Q: The target is a DUF6699 domain-containing protein from Armillaria, possibly a single domain of it: MCKSNDPERRILHGLLAYDAHAPSIHLDLRTNPFTQPAMFSHLGRAYNQIDLMQIATNPPAPFMRLYHARYPWYVDVYASNPNGVTIYDILMQLHVQMMMAIESRHYYCEDVRSKEREMLGAAYTSRCHGDKEIMTRGVVRVDFLGMEGRLLLQGLVRGRNGMWEMKIAKIDS

The starting design is a 64-residue minibinder: MIDFENDKYGKALFGNFLLIYPPEELKTEENIRKNFFKVMDIFKVKASEEDYQSLLKAYEKMKQ

What does the site look like?

A: On the target, a helical stretch runs from Ser114 through Arg117, Glu118 and Gly121 to Tyr124 and Thr125. Lys132, Met135 and Thr136 are also helical, while loops supply Ile102, Glu103, Ser104, Tyr108 and Val139. All structures and binding effects here are computed from models, not measured.

Q: The starting binder has no reliable pose, so its contacts are unknown. What's the verdict on mutating its Tyr9 to His in helix 1 and Pro22 to Asp in a loop?

A: Unfavourable, with weaker predicted binding. There is still no reliable pose to explain why, and the start remains the running best.

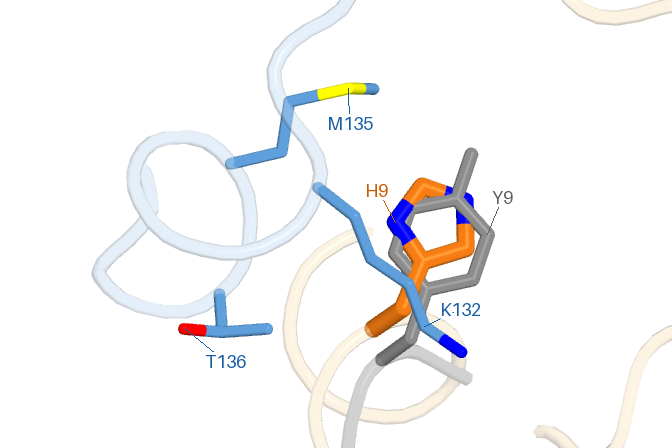
Tyr9 to His near target Lys132, Met135 and Thr136, with the old side chain gray, the new one orange and target residues blue. Throughout, dashed lines are the polar contacts of just the one model drawn; the description keeps to bonds found in a majority of the models.

Q: Is Pro22 to Trp, with Ile42 to Trp in helix 2, expected to enhance or reduce affinity?

A: Expected to reduce it. The binder's placement stays uncertain, and neither mutation can be blamed alone.

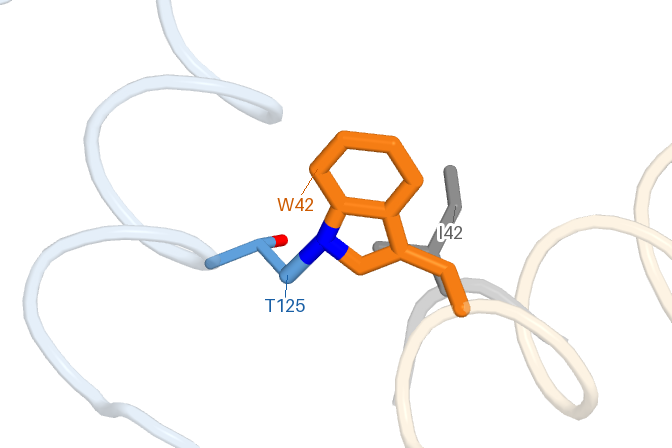
Ile42 to Trp near target Thr125, with the old binder laid onto the new pose.

Q: Sort Val39 to Ala in helix 2, with Glu60 to Lys in helix 3: stronger binder, weaker binder or no change?

A: Stronger binder, by prediction, and the new running best. A defined pose appears, though neither new residue keeps in contact with the target. The effect may be indirect, and the credit cannot be divided.

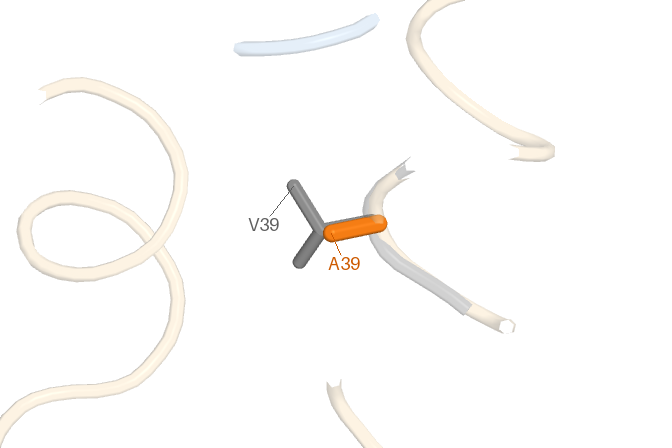
Val39 to Ala, with no target residue close enough to draw.

Q: Binder Gly15, in helix 1, makes no lasting target contact. Is Gly15 to Asn likely to gain or lose affinity?

A: Likely neither; predicted affinity holds. The asparagine finds no steady partner either, so glycine stays.

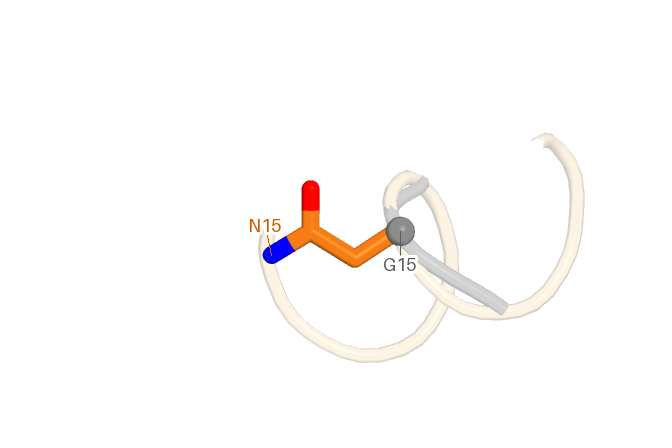
Gly15 to Asn, with no target residue within drawing range.

Q: Binder Asn16, in helix 1, hydrogen-bonds to target Tyr124 and rests against it. Is Asn16 to Ala harmful or helpful to the complex?

A: Very helpful in the predictions, and it joins the running best. Ala16 still meets Tyr124, without the hydrogen bond. Binder Leu19 now reaches target Ser104, and binder Ile20 and Phe43 settle against target Gly121. A small, helix-friendly side chain probably lets the surfaces fit more closely.

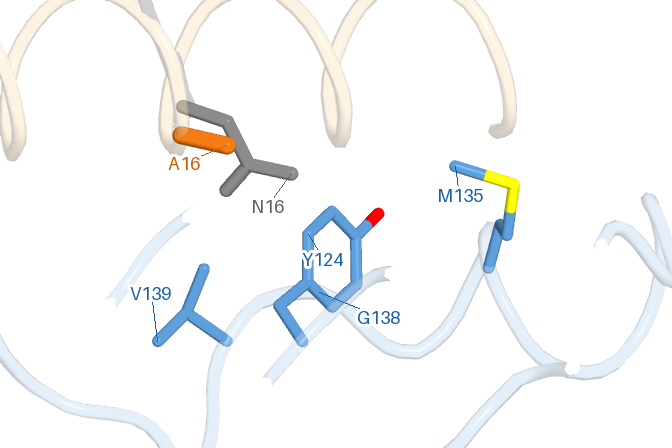
Asn16 to Ala among target Tyr124, Met135, Gly138 and Val139.

Q: Binder Leu18, in helix 1, only grazes target Tyr108. Does the Leu18 to Glu design lose affinity?

A: Yes, predicted affinity falls sharply, and the pose becomes uncertain. So light a contact hardly explains this, though a charge may be poorly tolerated at this edge.

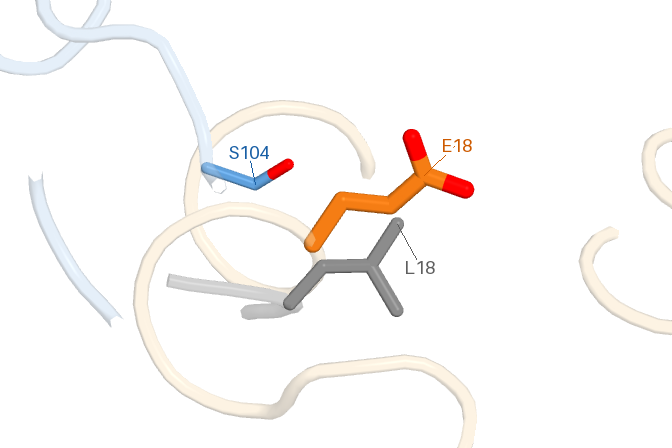
Leu18 to Glu beside target Ser104.

Q: Binder Ala12, in helix 1, sits against target Thr136. What's the verdict on Ala12 to Phe?

A: Unfavourable, with much weaker predicted binding and no dependable pose. The ring probably cannot fit where a methyl group lies close to the target.

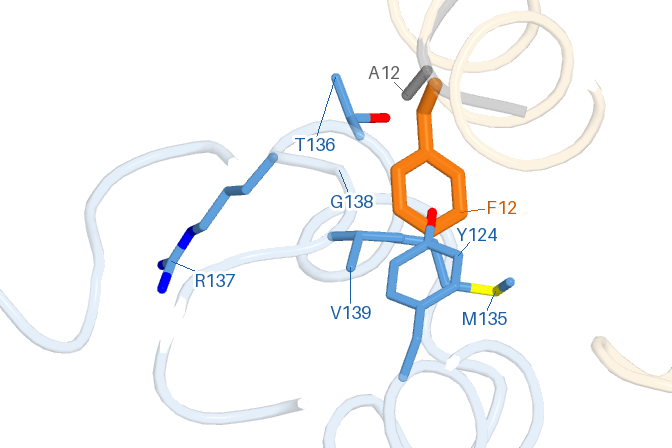
Ala12 to Phe, laid onto the earlier pose, near target Tyr124, Met135, Thr136 and Val139.

Q: Binder Phe43, in helix 2, lies against target Gly121 and Tyr124. Is Phe43 to Val expected to enhance or reduce affinity?

A: Expected to reduce it greatly, leaving no reliable pose. Glycine has no side chain, so it leaves room for a ring beside the tyrosine. Valine is probably too short to fill that space.

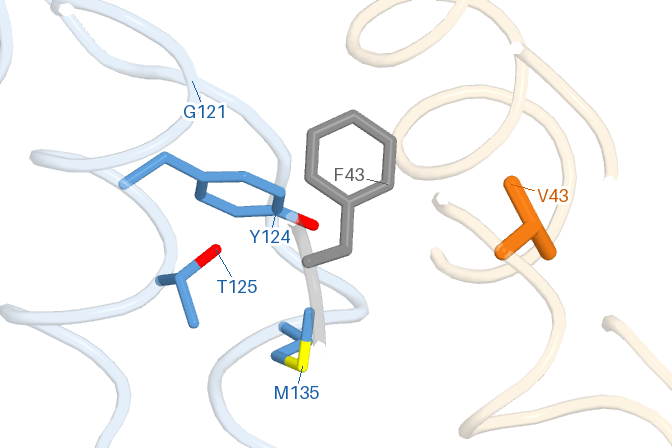
Phe43 to Val, laid onto the earlier pose, near target Gly121, Tyr124, Thr125 and Met135.

Q: Binder Leu19, in helix 1, contacts target Ser104 and Val139. Which bin takes Leu19 to Val: stronger, weaker or no change?

A: A much weaker binder, as modelled. Valine keeps Ser104 but misses Val139. Binder Phe43 also loses target Gly121, although binder Lys8 gains target Thr136. Both side chains are hydrophobic, so leucine's reach seems to matter.

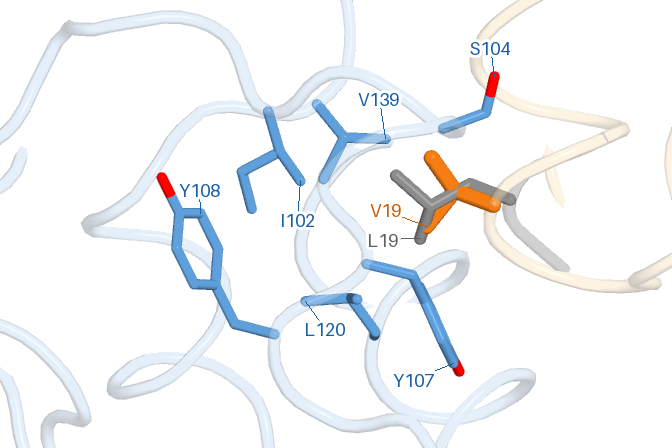
Leu19 to Val among target Ile102, Ser104, Tyr107, Tyr108 and Val139.

Q: Binder Leu13, in helix 1, brushes target Tyr124 and Met135. Assess whether Leu13 to Met is likely to gain or lose affinity.

A: It is predicted to lose a great deal. Methionine holds no steady contact, and binder Pro23 leaves target Tyr108 while binder Lys8 meets target Thr136. Leucine's branched shape may help position the helix.

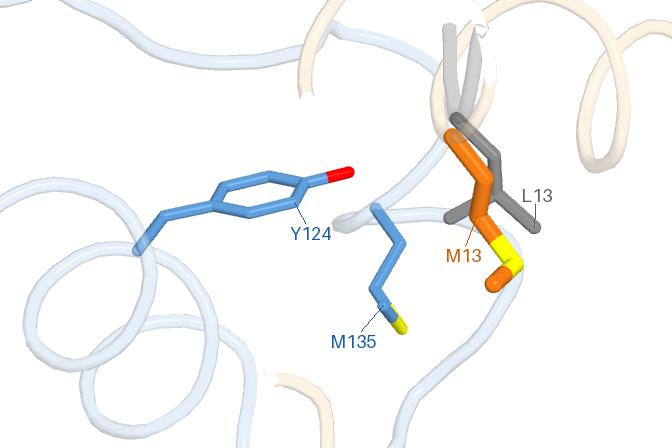
Leu13 to Met beside target Tyr124 and Met135.

Q: Binder Tyr9, in helix 1, leans on target Lys132 and Met135. Is Tyr9 to Gln harmful or helpful?

A: Very harmful in the model, which no longer places the binder reliably. The ring likely offers those long side chains a broad surface that glutamine lacks.

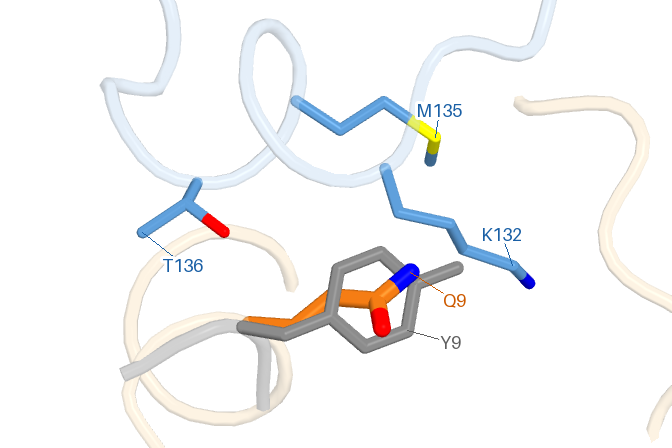
Tyr9 to Gln near target Lys132, Met135 and Thr136.

Q: Binder Glu25, in a loop, hydrogen-bonds to target Ser114 and forms a salt bridge with target Arg117. Does Glu25 to Ala lose affinity?

A: No, predicted affinity is preserved, although both contacts vanish. Exposed polar pairs may earn little because water competes for them. The running best keeps Glu25.

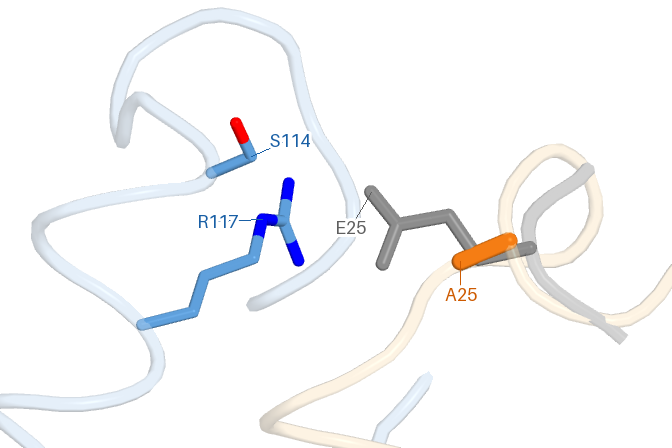
Glu25 to Ala beside target Ser114 and Arg117.

Q: Binder Gly15 still has no steady partner. What's the verdict on Gly15 to Asn, now with Ala16 next door?

A: Favourable: predicted binding improves, making this the running best. Asn15 hydrogen-bonds to the target backbone at Ile102 and Ser104 and to the Ser104 side chain, and it rests against Glu103. This mutation was neutral before Asn16 to Ala, which probably brings the amide within reach of that loop.

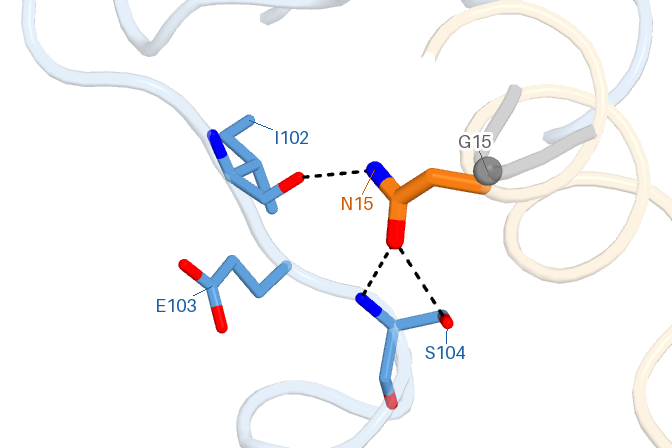
Gly15 to Asn beside target Ile102, Glu103 and Ser104.

Q: Binder Tyr52 and Met62, in helix 3, lack lasting target contacts. Is Tyr52 to Phe with Met62 to Tyr expected to enhance or reduce affinity?

A: Expected to do neither. The replacements don't engage the target either, and they are not kept.

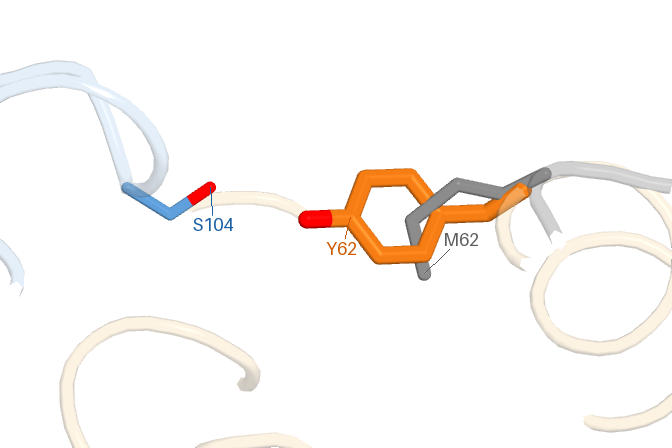
Met62 to Tyr, shown with target Ser104.

Q: Binder Asn35, in helix 2, has no regular target contact. Sort Asn35 to Leu: stronger, weaker or no change?

A: No predicted change, so it is set aside. Leucine finds no partner itself. Binder Lys38 gains packing against target Glu118 while binder Asn15 loses its hydrogen bonds to target Ser104, and these may offset each other.

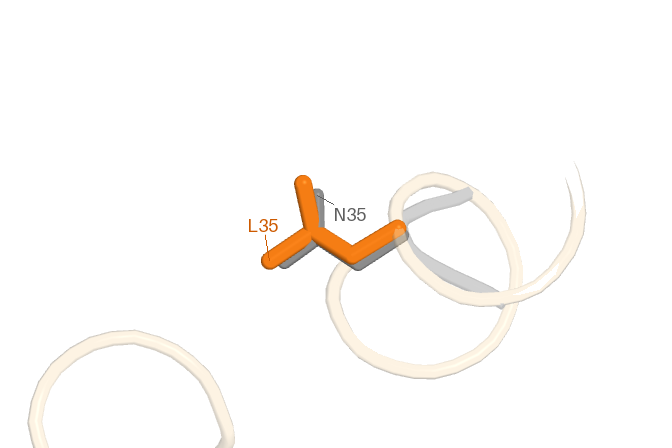
Asn35 to Leu, with no target residue near enough to show.

Q: Binder Leu13 still lightly touches target Tyr124 and Met135. Is Leu13 to Glu likely to gain or lose affinity?

A: A large loss is predicted, and the pose becomes unreliable. A charge probably suits these largely nonpolar neighbours poorly. Since methionine also fares badly, shape appears to count too.

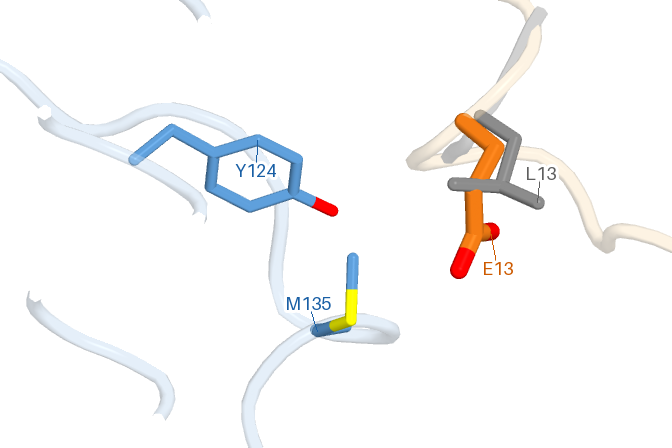
Leu13 to Glu, laid onto the earlier pose, beside target Tyr124 and Met135.

Q: Binder Asn15 hydrogen-bonds to target Ile102 and Ser104, and binder Leu18 now skims Ser104. Is Asn15 to Asp with Leu18 to His harmful or helpful?

A: Very harmful, by prediction. The pose shifts and neither new residue holds a contact. Binder Ala16 loses target Tyr124, and binder Leu19 loses target Ser104. Aspartate lacks the amide's hydrogen-bond donor and may repel target Glu103, but the histidine could also be responsible.

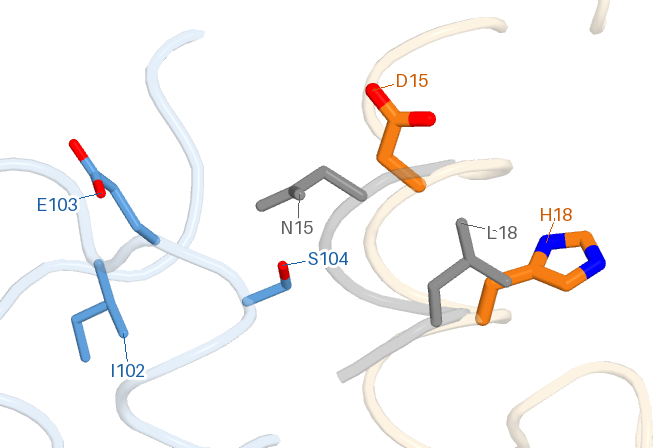
Asn15 to Asp and Leu18 to His near target Ile102, Glu103 and Ser104.

Q: Neither Asn35 nor Tyr52 of the binder steadily touches the target. Does combining Asn35 to Leu with Tyr52 to Phe lose affinity?

A: No, modelled affinity is about the same, and the running best stands. Neither replacement engages the target. Binder Lys38 gains packing against target Glu118, while binder Pro22 parts from target Tyr108.

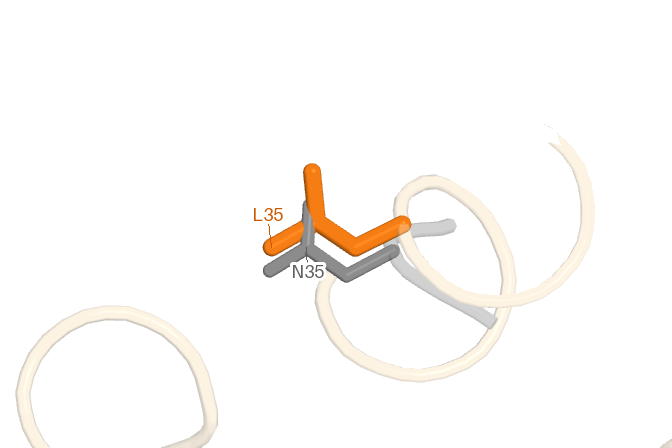
Asn35 to Leu, with no target residue close enough to appear.

Q: Binder Leu18 skims target Ser104, and binder Phe43 covers target Gly121 and Tyr124. What's the verdict on Leu18 to Trp with Phe43 to Leu?

A: Unfavourable, with far weaker predicted binding and no trustworthy pose. A need for the ring at position 43 would match the valine result, but bulky tryptophan may contribute.

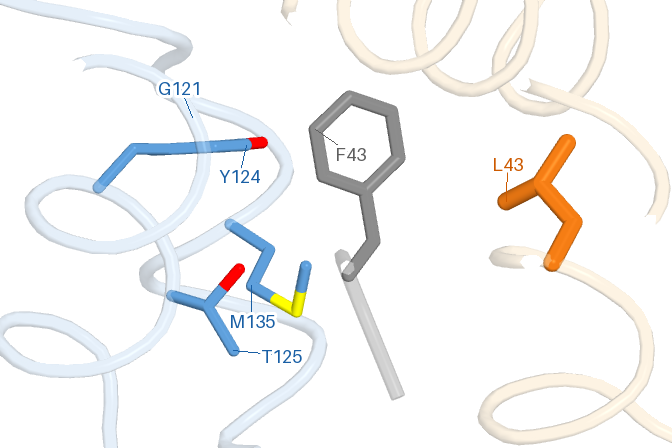
Phe43 to Leu, laid onto the earlier pose, near target Gly121, Tyr124, Thr125 and Met135.

Q: Which design is best overall?

A: The one carrying Gly15 to Asn, Asn16 to Ala, Val39 to Ala and Glu60 to Lys. It is predicted to bind far better than the start, with a confidently modelled interface. Its sequence is: MIDFENDKYGKALFNAFLLIYPPEELKTEENIRKNFFKAMDIFKVKASEEDYQSLLKAYKKMKQ

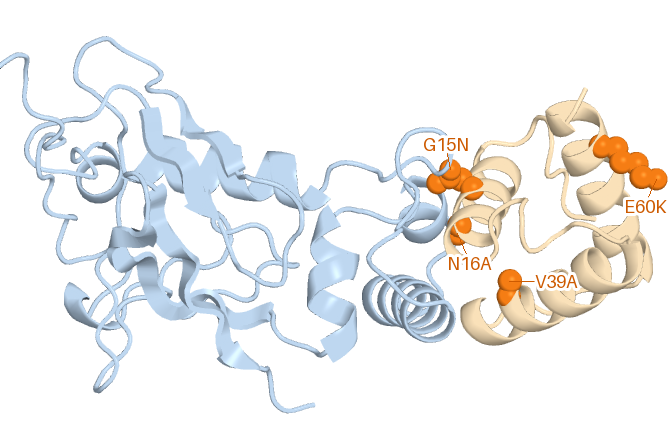
The final complex, with the target pale blue, the binder pale orange and side chains that differ from the start as orange spheres.

Q: What does this target want from a binder?

A: The predictions favour a closely fitting helix 1. That means small alanines at binder positions 12 and 16, facing target Thr136 and Tyr124, and a tyrosine ring at 9 against target Lys132. Leucine is preferred at 13 and 18, and at 19, where it reaches target Val139. With Ala16 present, asparagine at 15 adds hydrogen bonds to the target loop from Ile102 to Ser104. From helix 2, they favour phenylalanine at 43, over target Gly121 and Tyr124.

Binder Ile20, Tyr21, Lys38, Ile42 and Lys44 also line the target helix, and binder Pro22 and Glu24 meet target Tyr108, though no design isolates their roles.

The predictions argue against bulk at 12, a negative charge at 13 or 18, shorter side chains at 19 or 43, and giving up the ring at 9. Even methionine for Leu13 is costly in the models, whereas the salt bridge from binder Glu25 appears dispensable.